Mutating a helical minibinder against a DUF4625 protein

The target was a DUF4625 domain-containing protein from a Bacteroidota bacterium: MKKFIPLISILTIIAFSCAKDQKATIRFCDFISLNEPCIGESTEFPVKSKVWVLLKLNTPSNGETITGNLYALNGNKKVFIGAQDFKLDPGESYAIDYMVFNDRGEFMVEFINEEGNSLVKKRIKIL

The starting binder had 92 residues: MSELEKLENALAAAVKIYSKIFKKGDIEKAGLTEKEVKDALKGFQAYYKYLKKNADTSDKKIKLMLKHLKERIETLQELLGGEDDDFDFDAN

Predicted starting complex, target first:
């Protein structure tokens, strides 16, 4: 009776597919510029600083709204604390805005499309 | 080196100085001289002028950059006692 062995293999493939299915990237920057768009790139920033968030889509936008969800991470718990829309015109591949984190801790920024699909997520530590 | 490359280098240097000040709360605690802070201020001002003259200021990214540069310029001017508060943000 080997009915569960194919399921385990399917789960492994799904896990690899999820890791390879990121549709965008996130960079956290102290500042931005024209030629070097991410100055002071880091995953750690001081509390109350303005942190530039650079979203790069792997496929140019179709004009839909992309929402950046912000979560506080507390051990194994993920607590929603806010959202910020990143607007891209059709054909654009980059969206840039900044976030201000008023509390110290570990956070996660996750971008989702209008269908609710996760495009990318990345942790940030506020010191 | 091109004009923009020089401006980008000065901007990056100014950002590093600003980060030290922000983390420590003042110039002395950051271990910086007044000259280093004035140089950072000049770097932000030069980049601001460049964007105002040469970039599409109707572009959302450019508007956000100008807003953030203005905030950093004003912060450094305040820390320096307001000596450079005659910088014209509206000049072309």

The site combined target loops, bearing Asp30 to Asn35, Ile39 and Val47 to Lys50, with strands bearing Pro46, Trp52 and Ile96 to Tyr98. The binder's first helix ran from target Asn35 past Phe31 to Pro46, its second met target Ser33 and Leu34, and its third covered target Phe31, Ile32 and Trp52.

All structures and outcomes here were computed from predicted interfaces, not measured. Each step mutated the reference, meaning the best binder so far.

Step 1 put histidine in place of Leu11 and glutamate in place of Arg72. By the model, binding became far less likely. In helix 1, Leu11 had rested against target Phe31, Ser33 and Ile39, whereas histidine kept only Phe31. In helix 3, Arg72's salt bridge to target Asp30 disappeared, and the binder sat differently. Lost packing or charge repulsion could have contributed.

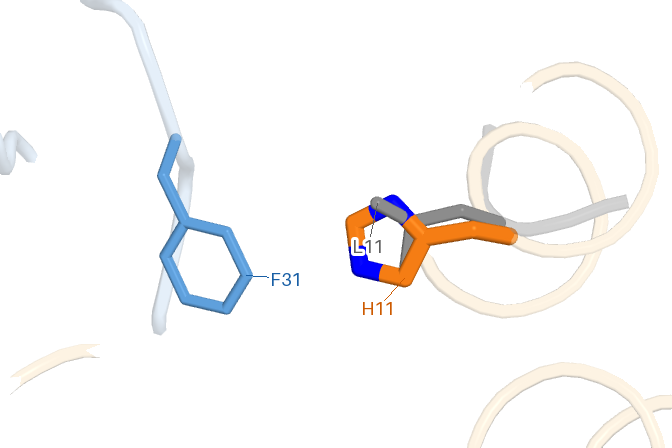
Histidine in place of Leu11 near target Phe31, with the old binder laid onto the new pose (old side chain gray, new orange, target blue). These views use one predicted model apiece and draw its polar contacts as dashes; the text counts only contacts that most of the models share.

Step 2 put aspartate in place of Lys67 and alanine in place of Leu79, both in helix 3. The model found this design more likely to bind, and it became the reference. Lys67 had only grazed target Tyr98, and neither new residue made steady contact, so the gain had no evident cause at these positions.

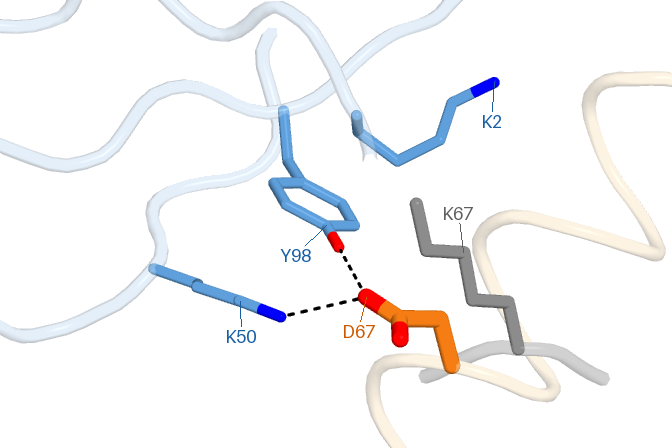
Aspartate in place of Lys67, with target Lys2, Lys50 and Tyr98.

In step 3, isoleucine in place of Leu64 made predicted binding less likely. This helix 3 leucine had lain against target Trp52 and Asp97, while isoleucine reached only Trp52. The two are equal in size, so branching closer to the backbone probably fitted less well.

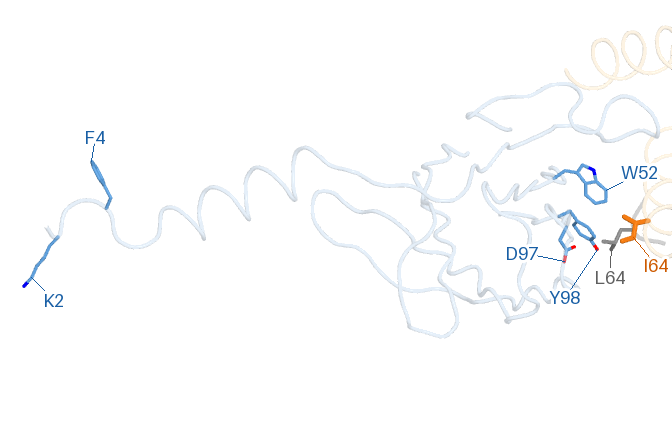
Isoleucine in place of Leu64, with target Trp52, Asp97 and Tyr98.

Step 4 combined serine in place of Leu4 with isoleucine in place of Glu8, and the modelled chance of binding fell sharply. Both original helix 1 residues had leaned on target Asn35, and Glu8 had hydrogen-bonded to target Ser33 and the backbone of Leu34 and Asn35. Their replacements merely brushed that loop, and binder Tyr50 lost target Leu34.

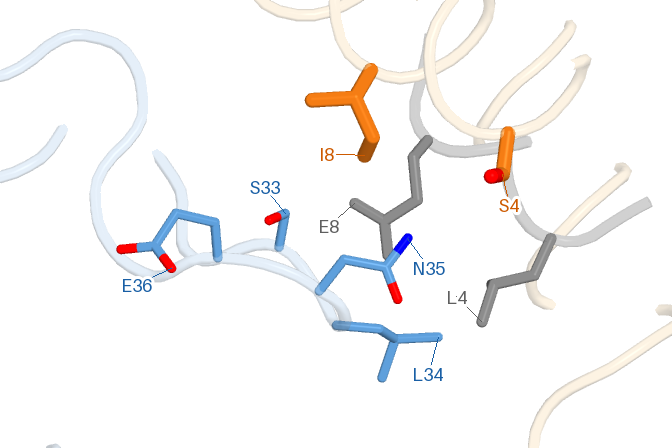
Serine in place of Leu4 and isoleucine in place of Glu8, with target Ser33 to Glu36.

Step 5 placed methionine at Arg72 and glycine at Asp84. The design was far less likely to bind by the model, which could not position it reliably. Arg72 had engaged target Asp30 and Phe31, while Asp84, in a binder loop, had no steady partner. Neither mutation could be singled out.

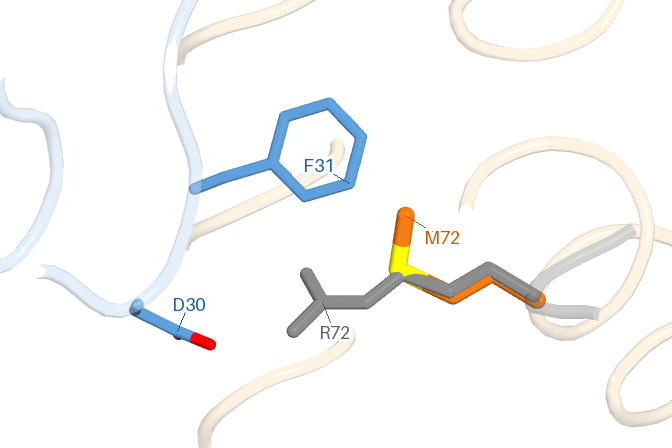
Methionine in place of Arg72, laid onto the earlier pose, with target Asp30 and Phe31.

With glycine in place of both Glu8 and Lys60, step 6 made binding much less likely in the prediction. Position 8 lost its hydrogen bonds, and position 60, in helix 3, lost a salt bridge to target Asp97. Neighbouring contacts shifted too. Glycine also tends to destabilize helices, which may have added to the cost.

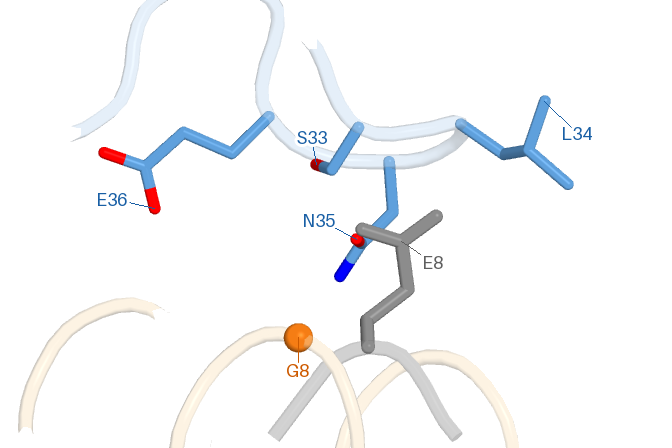
Glycine in place of Glu8, with target Ser33 to Glu36.

Step 7 put tyrosine in place of Phe22 and tryptophan in place of Met65. The model judged binding far less likely and gave no dependable arrangement. Phe22, in helix 1, had covered target Pro46, Lys48 and Ser49. Met65, in helix 3, had fitted against target Ile32 and Ser33, where a rigid indole may have been too bulky.

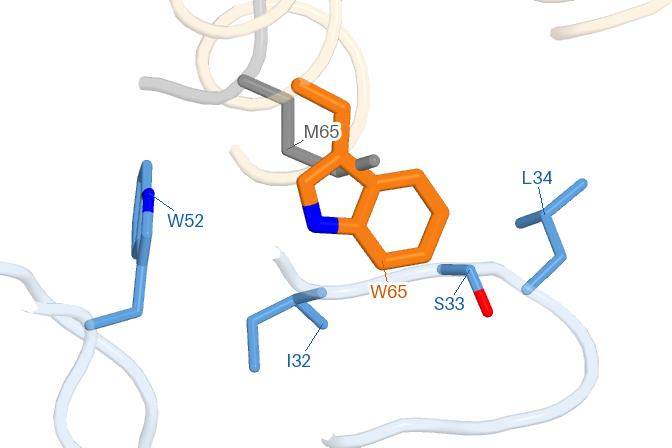
Tryptophan in place of Met65, with target Ile32, Ser33, Leu34 and Trp52.

Step 8 paired serine in place of Asp26 with methionine in place of Arg72, leaving the design far less likely to bind, by the model. Binder loop position 26 had no steady contact before or after. Methionine kept target Phe31 but gave up arginine's polar bonds to target Asp30, and the binder docked differently.

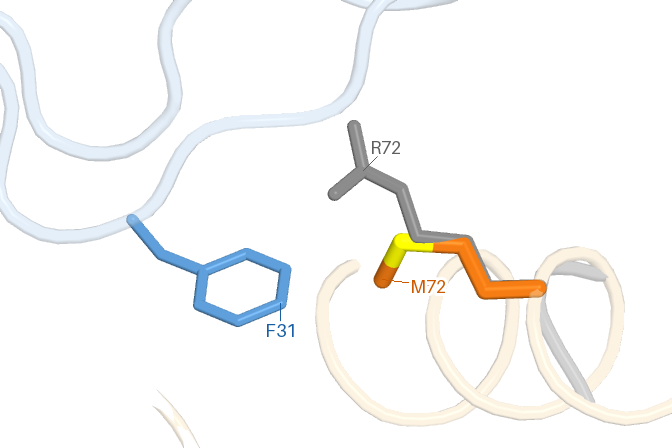
Methionine in place of Arg72 near target Phe31, with the old binder laid onto the new pose.

Step 9 introduced arginine in place of Lys61 and valine in place of Ile62, both in helix 3. Predicted binding was about as likely as before, and the reference stood. Arginine lay against target Ile32 and Ile96 as lysine had, presumably through a similar hydrocarbon stem. Valine lost only a glancing contact with target Leu34.

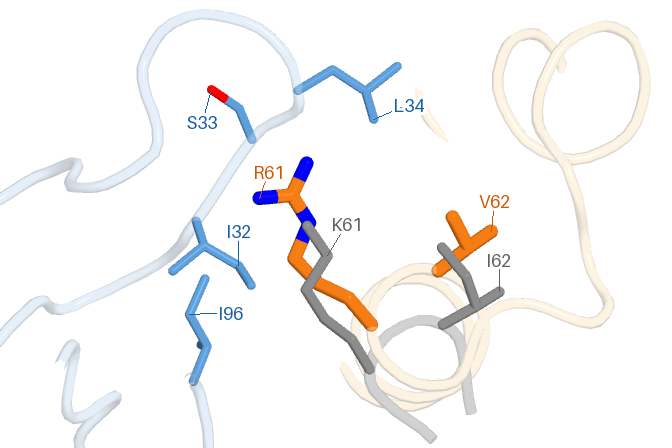
Arginine in place of Lys61 and valine in place of Ile62, with target Ile32, Leu34 and Ile96.

In step 10, glutamate in place of Leu4 lowered the computed likelihood of binding. Packing against target Asn35 faded, binder Glu8 lost its hydrogen bond to the backbone of target Leu34, and binder Tyr50 left that same leucine. Leu4 apparently helped to seat its neighbours on this loop.

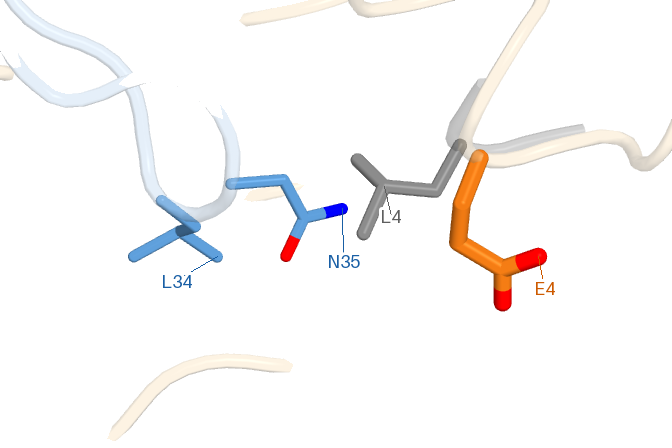
Glutamate in place of Leu4, with target Leu34 and Asn35.

Step 11 put tyrosine in place of Leu64 and isoleucine in place of Met65. This design was less likely to bind, by the model. Isoleucine retained target Ile32 and Ser33, while tyrosine kept target Trp52 but lost Asp97, echoing step 3. Binder Leu4 and Tyr50 also lost their packing, suggesting that the altered shapes had effects beyond helix 3.

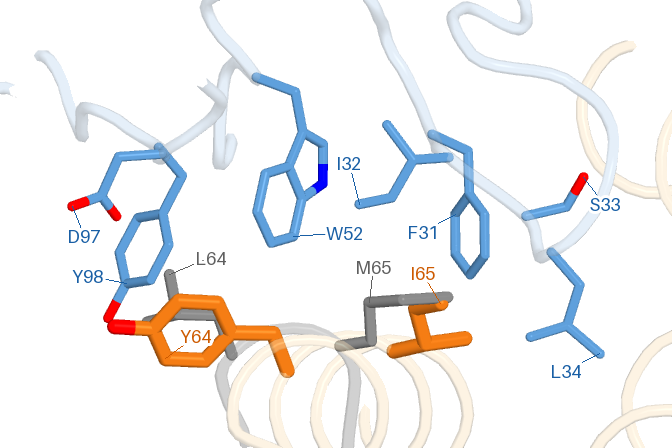
Tyrosine in place of Leu64 and isoleucine in place of Met65, with target Ile32, Ser33, Trp52 and Asp97.

In step 12, leucine in place of Lys61 made predicted binding more likely and was carried forward. Lysine had touched target Ile32 and Ile96; leucine kept Ile96 and reached target Trp52, although binder Tyr50 lost target Leu34. This hydrophobic patch probably suited a nonpolar side chain better than either lysine or arginine.

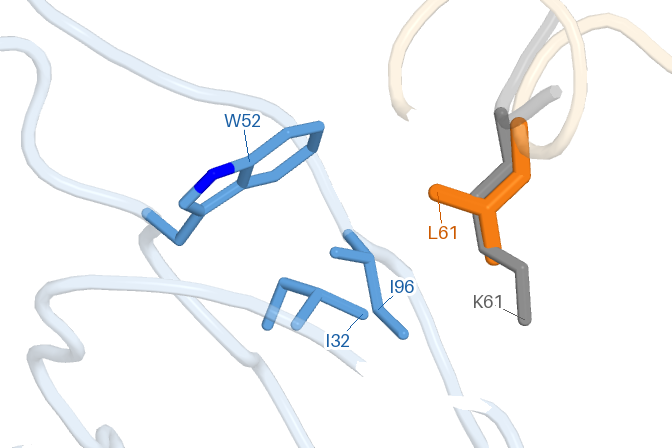
Leucine in place of Lys61, with target Ile32, Trp52 and Ile96.

Step 13 put methionine in place of Arg72 alone. The model rated binding more likely, making this the new reference. Methionine stayed against target Phe31, so nonpolar packing seemed sufficient without the bonds to target Asp30. Steps 5 and 8 had each included a second mutation and lacked Leu61. Either difference might account for the reversal, which the contacts did not explain.

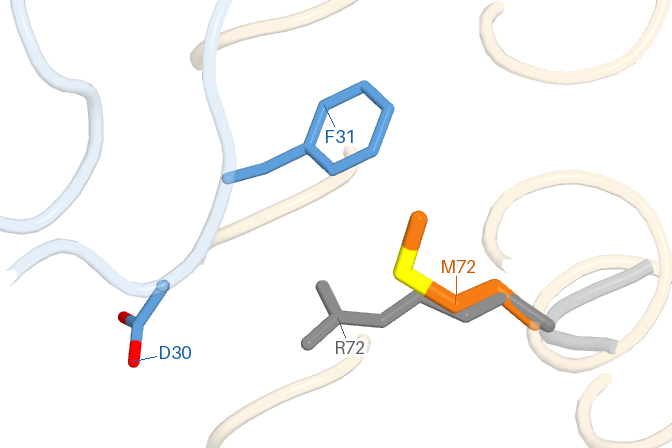
Methionine in place of Arg72, with target Asp30 and Phe31.

Step 14 put lysine back in place of Leu61 and tyrosine in place of His68. Binding became far less likely in the model. Lysine kept target Ile96 but lacked the reference's contacts with target Ile32 and Trp52. Further along helix 3, tyrosine preserved histidine's packing against target Phe31, Lys50 and Trp52, but not its hydrogen bond to Trp52. Both losses plausibly mattered.

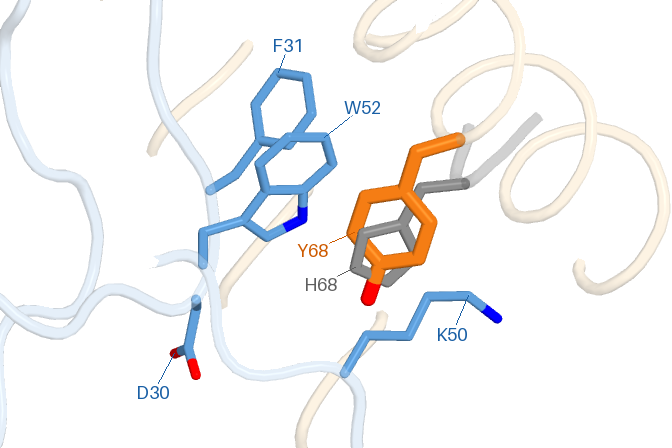
Tyrosine in place of His68, with target Phe31, Lys50 and Trp52.

In step 15, tyrosine in place of Phe22 left the predicted chance of binding essentially unchanged and was not kept. Tyrosine added hydrogen bonds to the backbone of target Val47, Lys48 and Ser49 but no longer packed against Lys48. The new bonds may only have repaid the cost of removing the hydroxyl from water. This tolerance cast suspicion on tryptophan in step 7.

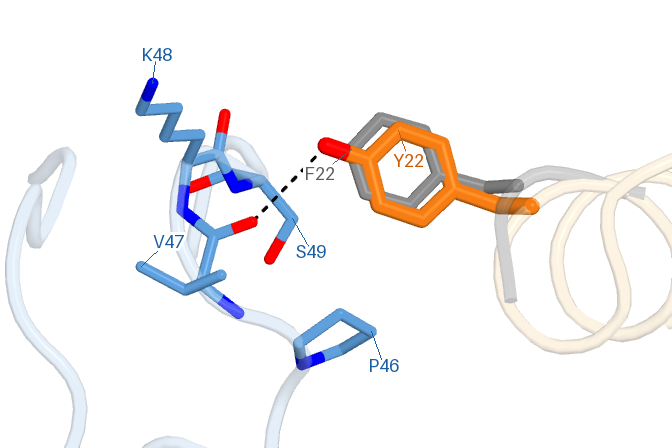
Tyrosine in place of Phe22, with target Pro46 to Ser49.

Step 16 put lysine in place of both Tyr47 and Leu51. By the model, the design was much less likely to bind, and its placement was uncertain. In helix 2, Tyr47 had rested on target Ser33 and hydrogen-bonded to the backbone of target Leu34, which Leu51 also contacted. Flexible, charged side chains were probably poor partners for this uncharged stretch.

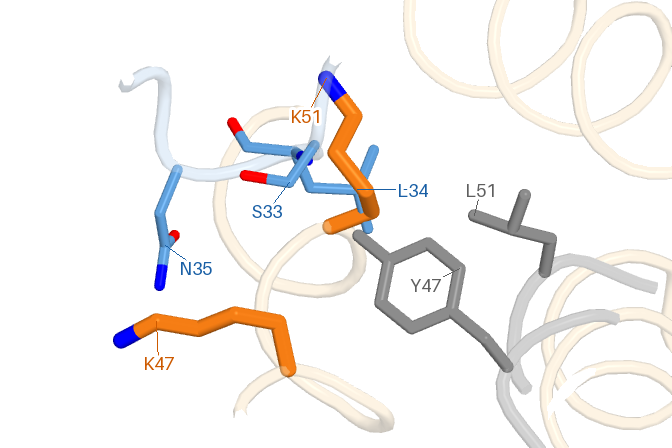
Lysine in place of Tyr47 and Leu51, laid onto the earlier pose, with target Ser33 to Asn35.

With leucine in place of Ser19, step 17 left modelled binding about equally likely, and the reference stayed. This helix 1 position went from skimming target Asp30 to packing against it, but a hydrocarbon presumably gained little beside a charged residue.

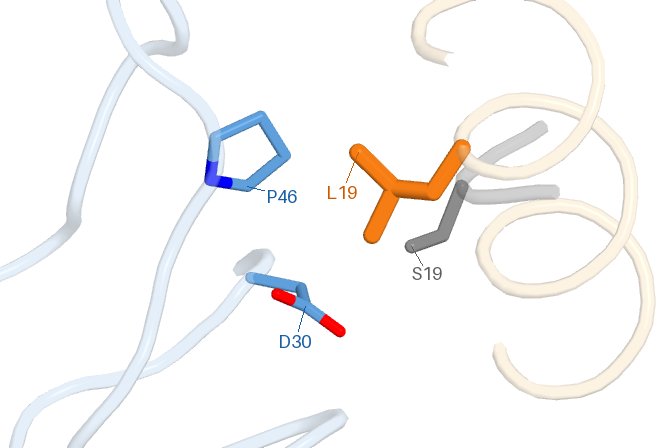
Leucine in place of Ser19, with target Asp30 and Pro46.

Step 18 put isoleucine in place of Glu8 alone. The model found it about as likely to bind, and it was not adopted. The hydrogen bond to target Ser33 vanished, as did contacts from binder Lys60 to target Asp97 and binder Leu64 to target Trp52. In possible compensation, binder Tyr47 gained target Phe31, and binder Ile62 and Met65 gained target Leu34. This pointed toward Leu4's loss in step 4, although the reference had since changed.

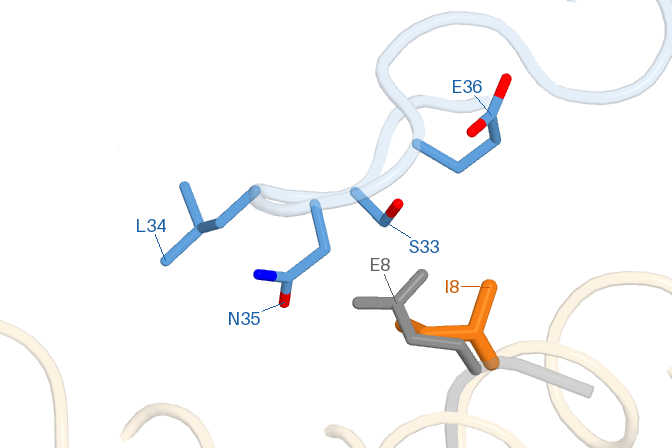
Isoleucine in place of Glu8, with target Ser33 to Glu36.

Step 19 combined tyrosine in place of Phe22 with phenylalanine in place of Leu51, and predicted binding became less likely. Tyrosine hydrogen-bonded to the backbone of target Lys48, and phenylalanine still met target Leu34, but binder Met65 lost target Ser33. Since tyrosine alone had been neutral, the larger residue at position 51 was the likelier cause.

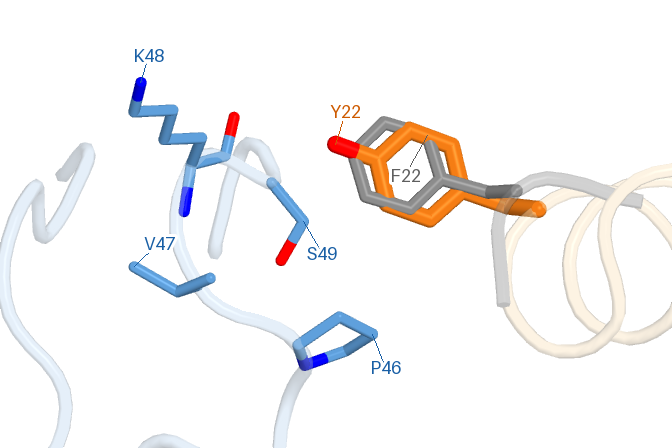
Tyrosine in place of Phe22, with target Pro46 to Ser49.

The best design was that of step 13, carrying Leu61, Asp67, Met72 and Ala79. Its interface was confidently predicted, and by the model it was far more likely to bind than the start: MSELEKLENALAAAVKIYSKIFKKGDIEKAGLTEKEVKDALKGFQAYYKYLKKNADTSDKLIKLMLDHLKEMIETLQEALGGEDDDFDFDAN

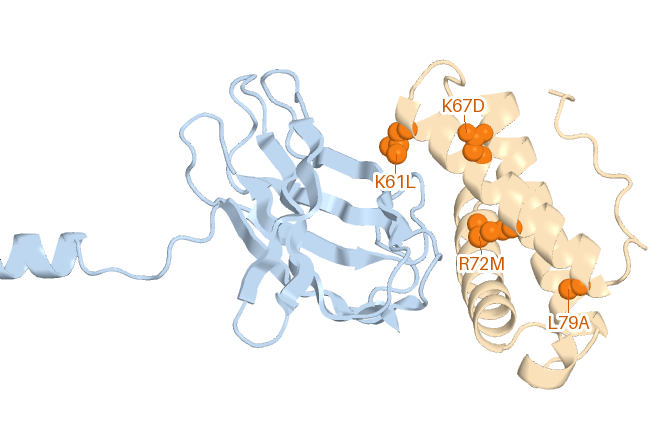
The final complex, with the target pale blue, the binder pale orange and the mutated side chains as orange spheres.

The predictions favored nonpolar cover for the target's hydrophobic residues: binder Leu11, Val15, Leu69 and Met72 around target Phe31, and binder Leu61, Leu64 and Met65 over the patch formed by target Ile32, Trp52 and Ile96. They also favored keeping binder Leu4, Tyr47 and Leu51 along the target's Ser33 to Asn35 loop, and accepted phenylalanine or tyrosine at position 22 beside target Pro46. Among polar contacts, binder His68's hydrogen bond to target Trp52 appeared worth preserving, and binder Lys60 and Glu71 paired with target Asp97 and Lys50, whereas the bonds from positions 8 and 72 were dispensable in designs carrying Leu61.

The predictions disfavored glutamate at binder position 4, isoleucine at 64 and, relative to leucine, a positive charge at 61. Less certainly, because the mutations came in pairs, they argued against glycine in the contacting helices, lysine facing target Leu34, and bulky rings at binder positions 51, 64 and 65.